# Side-chain choices in a minibinder for a CENP-V/GFA domain protein

The starting design is a helical, 76-residue minibinder that sits across a tryptophan-bearing helix and the neighbouring strands of its target, a CENP-V/GFA domain-containing protein from Alphaproteobacteria.

Target sequence: MLHKTRPLTQHSTWWSAFMASRNGHCLCGKISFTFTGQPVRSTICHCSNCRNRTGSLFSAHIWFAADQLSTDWQDCAQYSFETPAGRMMTNYFCRDCGTNLFFRTPIADPLIAVCAGTLDDANDWLSPGKELFCRNRPDFLSIDGTDPFDTQPF

Starting binder: GVKKEEVEVVADFFQSLAEQGTFDEKGYREIQQRLSEEHVLKVMRFLDANEEKLEKDDSKFLGSLSKEDALKILSN

Computed backbone of the complex, before any changes:
């Protein structure tokens, strides 16, 4: 990483906003993370795996390129498993407090998903994006502003 | 493959940035919604790779980009 920053011109304020850093941490604070730049996409997912993984009725996660995310990986515990389709998935969580932080799967490489609830300020994330596996959504639940799919876009 | 709709969304985004001189959050949301994840990443990588030109004169650089340039970015 460069030790020096280059000064921005007066006409590049949007670039500073585009490349802005956003921070998050686990419940106990042992693991903190930073992402730099804009997310690729945000997702709400109601599939049973996402429910079990989070302990919530849905997962709200944000996809970044893995190189946008900086964290001390030594402190993350991980759990890998194979889906019925034969794809590996890996969850990353704090070994001390159990907070679920990230997950990866090879089909999404080079992307990593960051659990949106671990962000210090949720107002920094963009609109909710795609809503997957809506056939599993509880009847009482409605999330505004999503692009909903019965399962997934393809 | 690259769809004509995606090319137009990217070209419009560059023109909006060139004209406004501020981060067009609404325009970037259209990018995220209308493009495949792979194509969003290509746009992001293009902007990062041209940081020096953007720092020098972003309105001139972005304003010079055509639909053909958008197609090249997404096809690369």
């Amino acid at each position: 990483m460069l030790h020096k920053t280059r000064p921005l011109t007066q006409h590049s304020t949007w670039w500073s906003a585009f490349m802005a850093s956003r921070n998050g941490h686990c419940l106990c604070g042992k693991i903190s993370f930073t992402f730099t730049g804009q997310p690729v996409r945000s997702t709400i997912c109601h599939c049973s795996n996402c429910r079990n993984r989070t302990g919530s009725l849905f997962s709200a996660h944000i996809w970044f390129a893995a190189d946008q995310l900086s964290t001390d990986w030594q402190d993350c515990a991980q759990y890998s498993f194979e889906t019925p389709a034969g794809r590996m998935m890996t969850n990353y969580f704090c070994r001390d407090c159990g907070t679920n932080l990230f997950f990866r799967t090879p089909i999404a490489d080079p992307l990593i998903a960051v659990c949106a609830g671990t962000l210090d300020d949720a107002n920094d994330w963009l609109s909710p994006g795609k809503e997957l596996f809506c056939r599993n959504r509880p009847d009482f639940l409605s999330i505004d502003g999503t692009d909903p799919f019965d399962t997934q876009p393809f | 493959g690259v769809k004509k709709e995606e090319v137009e969304v990217v070209a419009d985004f560059f023109q909006s940035l060139a004209e406004q001189g501020t981060f067009d959050e609404k325009g970037y949301r259209e990018i995220q919604q209308r493009l495949s994840e792979e194509h969003v990443l290509k746009v992001m990588r293009f902007l990062d790779a041209n940081e020096e030109k953007l720092e020098k004169d972003d309105s001139k650089f972005l304003g010079s980009l055509s639909k053909e340039d958008a197609l090249k970015i997404l096809s690369n």

The binder's Leu17, Phe23, Leu47, Leu54 and Leu62 gather around an aromatic patch formed by the target's Trp14, Trp15 and Phe18. Binder helices 2 and 3 meet the target from Gln38 to Arg41, and salt bridges reach target Arg41 and Asp67. All structures and binding outcomes here are computed predictions, not experimental measurements.

## Step 1: Glu52

Problem: What does aspartate in place of Glu52 do in binder helix 3?

Solution: Computed binding is essentially unchanged. Neither acid keeps a lasting contact with the target, so the starting design remains the running best.

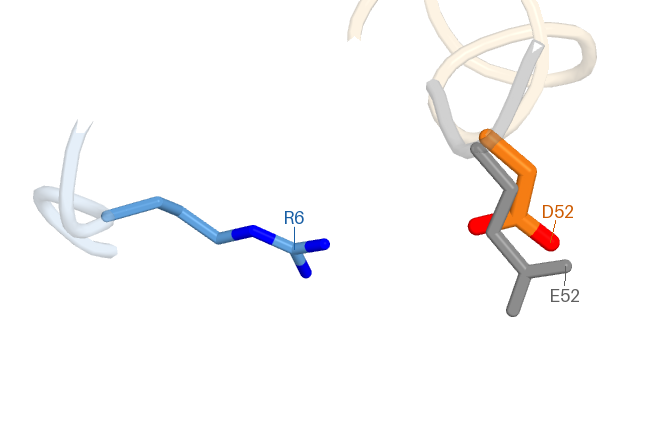
Aspartate (orange) in place of Glu52 (gray), with target Arg6 (blue). Each close-up shows one of several predicted models, with close polar atoms joined by dashes; a bond that most other predictions lack is treated as absent in the text.

## Step 2: Asp58

Problem: How does tyrosine in place of Asp58 fare in binder helix 4?

Solution: It ties with the running best and is not kept. Aspartate both touches and hydrogen-bonds to target Trp14. Tyrosine keeps only the packing, suggesting that this hydrogen bond is dispensable.

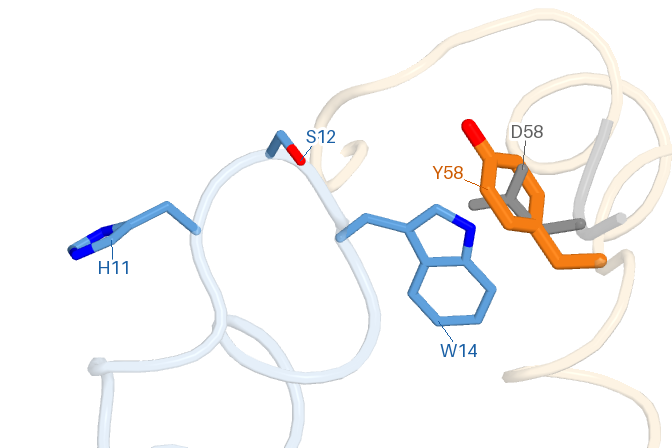
Tyrosine in place of Asp58, with target His11, Ser12 and Trp14.

## Step 3: Arg45

Problem: What follows from glycine in place of Arg45 in binder helix 3?

Solution: The calculation has no clear preference, and arginine stays. The salt bridge to target Asp67 disappears, while binder Leu41 gains contact with target Leu111. Either the bridge contributes little or the new packing offsets its loss.

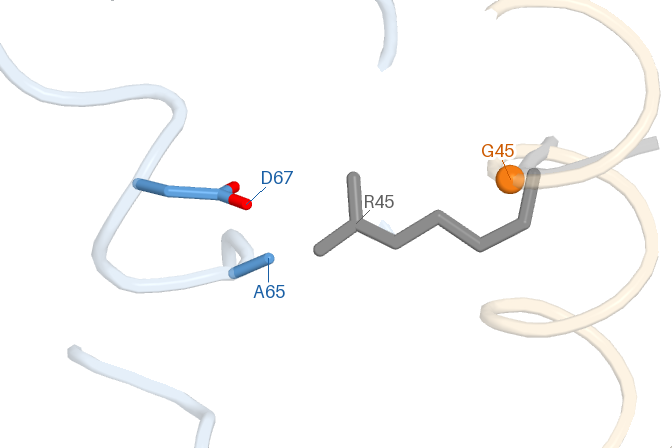
Glycine in place of Arg45, with target Ala65 and Asp67.

## Step 4: Glu37

Problem: What happens with lysine in place of Glu37 in binder helix 3?

Solution: The mutation is predicted to impair binding. Glutamate rests against target Val40 and Arg41, forming a salt bridge with the latter. Lysine might repel that arginine, but the variant cannot be placed reliably.

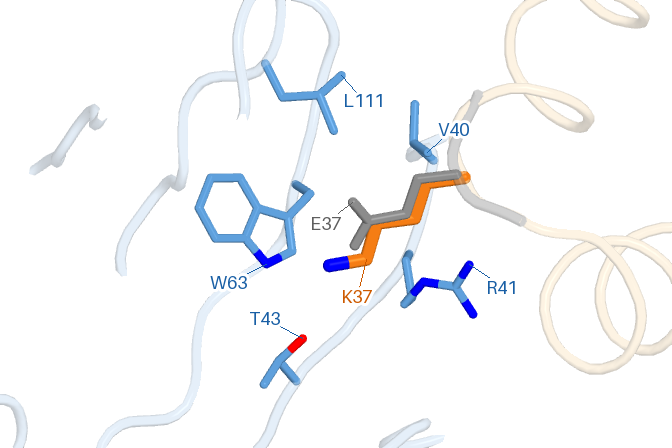
Lysine in place of Glu37, overlaid on the earlier design's pose, with target Val40, Arg41 and Leu111.

## Step 5: Tyr28

Problem: How does glutamine in place of Tyr28, in binder helix 2, compare?

Solution: It underperforms in silico. Tyrosine lies against target Phe18 and Gln38 and hydrogen-bonds to the backbone of target Pro39. The variant's position is uncertain, but glutamine plausibly lacks the broad surface and reach to do both jobs.

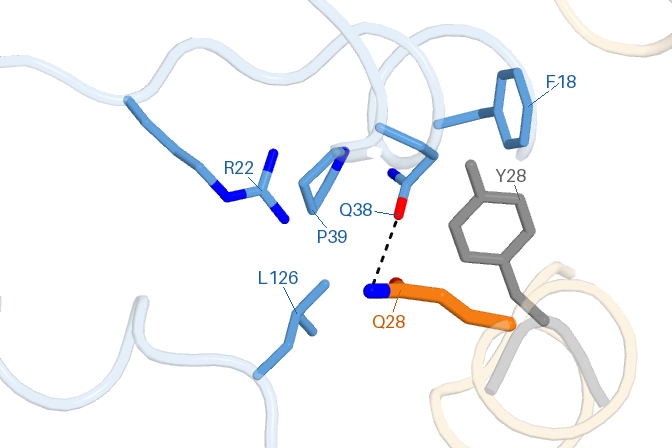
Glutamine in place of Tyr28, with target Phe18, Gln38 and Pro39.

## Step 6: Leu47

Problem: What is the effect of tyrosine in place of Leu47 in binder helix 3?

Solution: Computed binding goes down. Leucine nestles against target Trp15 and Phe18. A larger ring with a polar tip may fit poorly there, though no dependable model of the complex confirms this.

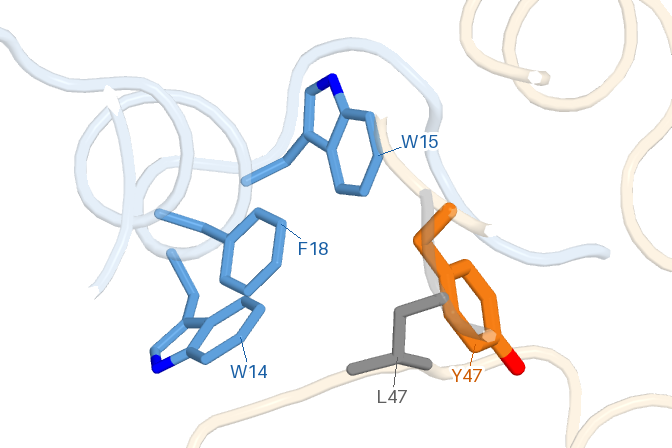
Tyrosine in place of Leu47, with target Trp14, Trp15 and Phe18.

## Step 7: Glu37

Problem: What does glutamine in place of the binder's Glu37 do?

Solution: It is disfavored by the calculation, and its binding geometry is unresolved. Glutamine resembles glutamate in size but cannot form a salt bridge with target Arg41. A long, flexible side chain here may depend on that attraction.

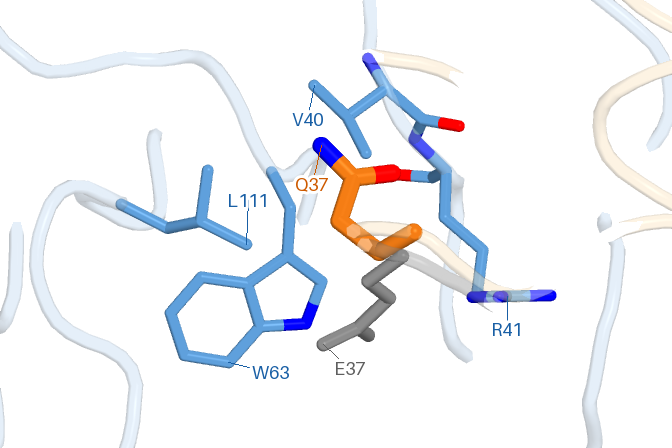
Glutamine in place of Glu37, overlaid on the earlier design's pose, with target Val40 and Arg41.

## Step 8: Asp58

Problem: How does the binder respond to glycine in place of Asp58?

Solution: Predicted binding holds level, and aspartate stays. Glycine gives up the hydrogen bond and packing with target Trp14, while binder Leu41 picks up target Val40. The aspartate side chain again appears dispensable.

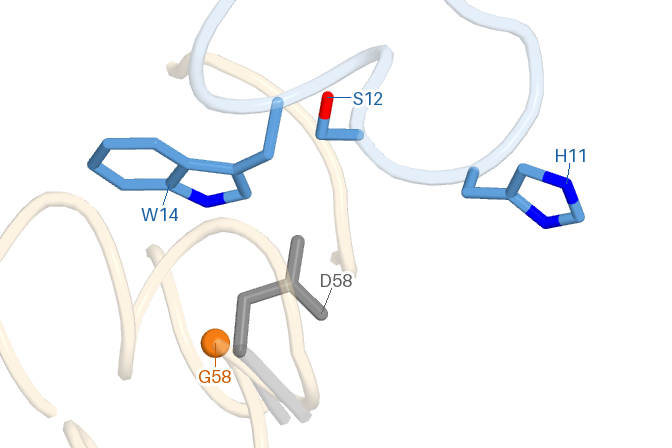
Glycine in place of Asp58, with target His11, Ser12 and Trp14.

## Step 9: Leu54

Problem: What comes of arginine in place of Leu54 in binder helix 3?

Solution: The variant underperforms in silico. Leucine covers part of target Trp14 and Trp15, and a long, charged side chain probably replaces that compact hydrophobic contact poorly. Where the variant would sit remains unclear.

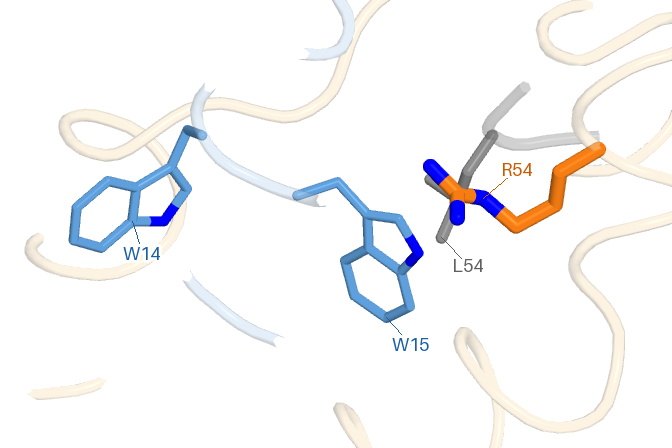
Arginine in place of Leu54, with target Trp14 and Trp15.

## Step 10: Met44

Problem: How does valine in place of Met44 fare in binder helix 3?

Solution: The two perform about equally in silico, so methionine stays. It leans on target Val40, whereas the shorter valine only grazes target Phe18. Methionine's reach seems unnecessary.

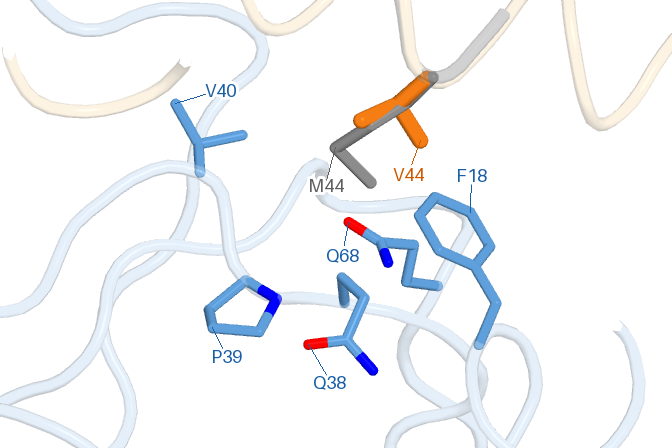
Valine in place of Met44, with target Phe18 and Val40.

## Step 11: Tyr28

Problem: What about asparagine in place of the binder's Tyr28?

Solution: Computed binding goes down, and no trustworthy arrangement emerges. Like glutamine, this small amide probably cannot reproduce tyrosine's packing against target Phe18 and Gln38 while reaching the target's Pro39 backbone.

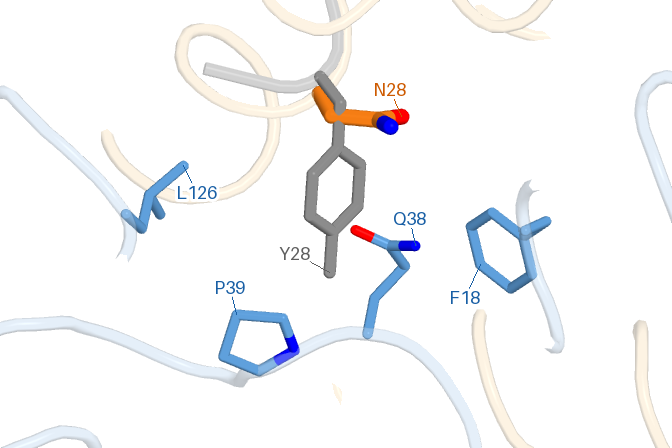
Asparagine in place of Tyr28, with target Phe18, Gln38 and Pro39.

## Step 12: Glu37

Problem: What happens with aspartate in place of the binder's Glu37?

Solution: It is predicted to improve binding greatly, and this variant replaces the starting design as the running best. Aspartate retains the target's Arg41 salt bridge and Val40 contact, but trades packing against Arg41 for target Leu111. Binder Glu51 also gains a hydrogen bond to target Trp15. The shorter acid may seat helix 3 more snugly.

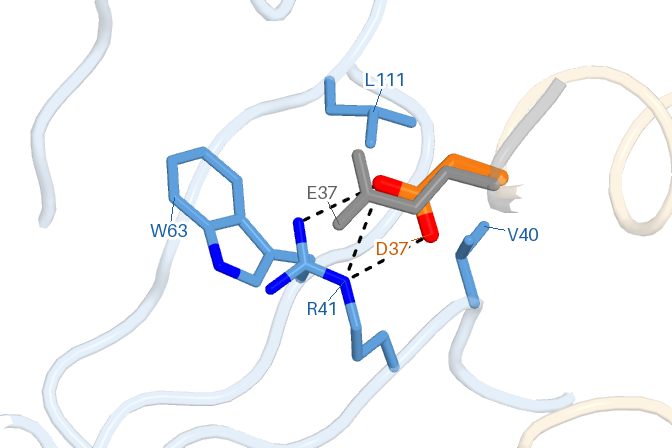
Aspartate in place of Glu37, with target Val40, Arg41 and Leu111.

## Step 13: Leu17

Problem: How does serine in place of Leu17, in binder helix 1, compare?

Solution: It far outperforms the running best in silico and is carried forward with Asp37. Leucine simply touches target Trp14, while serine also hydrogen-bonds to it. Binder Phe13 now meets that tryptophan too, although binder Leu47 loses target Trp15. A small hydroxyl-bearing residue may offer the ring both a polar partner and room to settle.

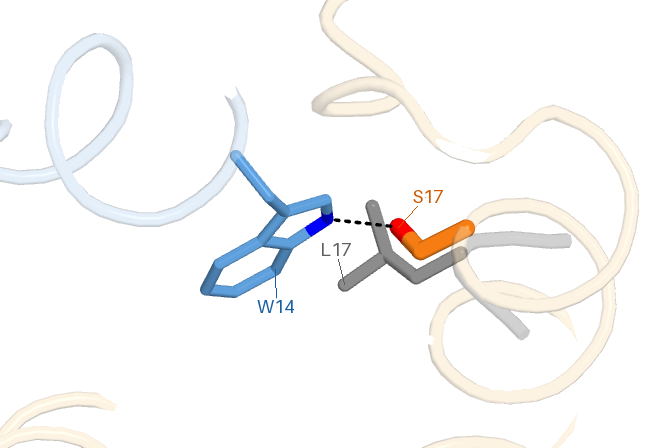
Serine in place of Leu17, with target Trp14.

## Step 14: Glu55

Problem: What does lysine in place of Glu55 do in binder helix 3?

Solution: Computed binding hardly moves, and glutamate stays. Both residues lie against target Trp15, suggesting that charge matters little here. Binder Tyr28 loses contact with target Phe18 without an evident net cost.

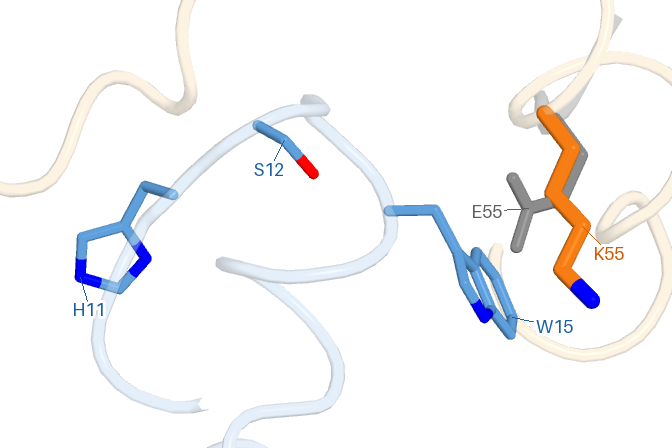
Lysine in place of Glu55, with target His11, Ser12 and Trp15.

## Step 15: Glu51

Problem: What follows from leucine in place of Glu51 in binder helix 3?

Solution: It is strongly disfavored by the calculation. Both side chains contact target Trp15, so the contacts do not explain the drop. The position may need polarity or negative charge.

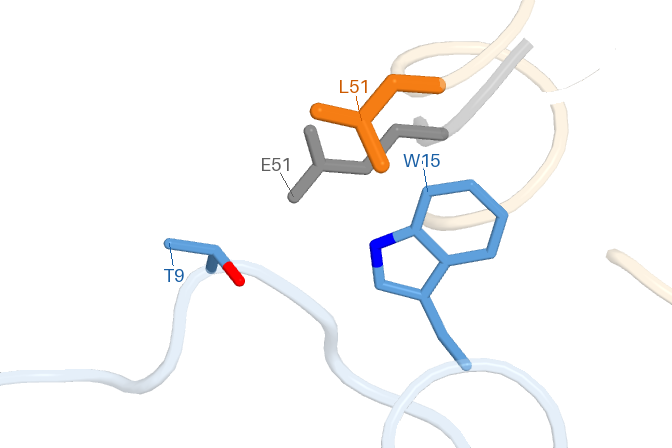
Leucine in place of Glu51, with target Thr9 and Trp15.

## Step 16: Glu51

Problem: How does aspartate in place of the binder's Glu51 fare?

Solution: Predicted binding is about the same, so glutamate remains. The shorter acid still reaches target Trp15. Together with the leucine result, this suggests that chemical character matters more than length here.

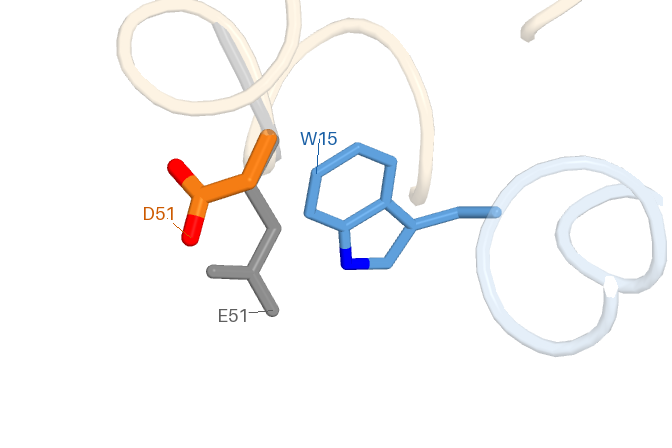
Aspartate in place of Glu51, with target Trp15.

## Step 17: Asp58

Problem: What is the effect of proline in place of the binder's Asp58?

Solution: Computed binding goes up, and proline joins the running best. By now aspartate only rests against target Trp14, as proline does, so the contacts leave the gain unexplained. Proline's rigid ring may steady the beginning of helix 4 in a way that aspartate, tyrosine and glycine cannot.

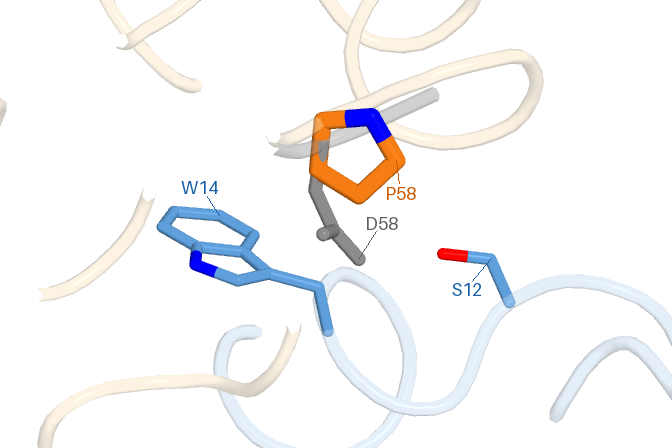
Proline in place of Asp58, with target Ser12 and Trp14.

## Step 18: Glu55

Problem: What comes of methionine in place of the binder's Glu55?

Solution: The mutation is neutral in silico and is not kept. Methionine holds the contact with target Trp15 and adds target His11, while binder Gln33 hydrogen-bonds to the backbone of target Pro128. Extra contacts need not strengthen predicted binding.

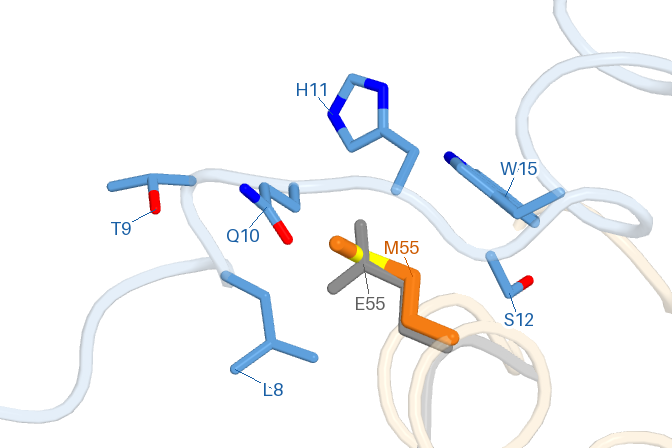
Methionine in place of Glu55, with target His11 and Trp15.

## Step 19: Asp37

Problem: What does tyrosine in place of the binder's Asp37 do?

Solution: Computed binding stays level, and aspartate is retained. Tyrosine loses the target's Arg41 salt bridge and Val40 contact but still meets target Leu111. Binder Gln33 gains hydrogen bonds to target Pro128 and Lys130, which may compensate. In this background, the salt bridge appears replaceable.

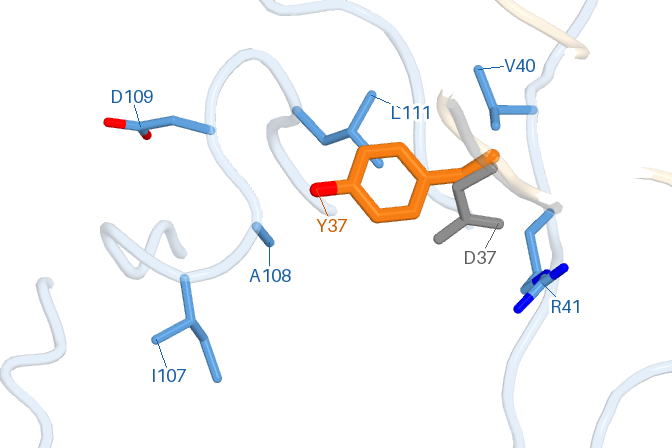
Tyrosine in place of Asp37, with target Val40, Arg41 and Leu111.

## What this target wants from a binder

The overall best design combines Ser17, Asp37 and Pro58. It far outperforms the start in silico, and its interface is modelled with confidence.

Final binder: GVKKEEVEVVADFFQSSAEQGTFDEKGYREIQQRLSDEHVLKVMRFLDANEEKLEKDPSKFLGSLSKEDALKILSN

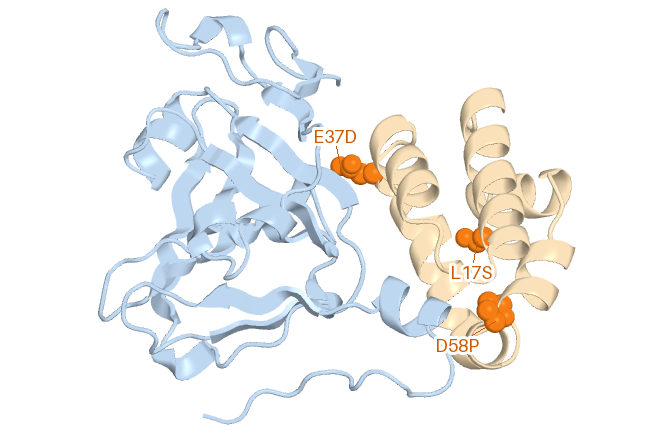
The final complex, with the target pale blue, the binder pale orange and the mutated side chains Ser17, Asp37 and Pro58 as orange spheres.

Around the target's Trp14, Trp15 and Phe18, the predictions favor hydrophobic cover with well-placed polar groups. On the binder, that means leucines at 47 and 54, tyrosine at 28, proline at 58, a small hydrogen-bonding serine at 17 and an acid at 51. Beside the target's Val40, Arg41 and Leu111, they favor aspartate at binder position 37, with tyrosine comparable in the final background. Both reach target Leu111, which may be their shared advantage.

Binder positions 44, 45, 52 and 55 tolerate the mutations tried. The predictions argue against amides at 28, lysine or glutamine at 37, tyrosine at 47, arginine at 54 and, most strongly, leucine at 51.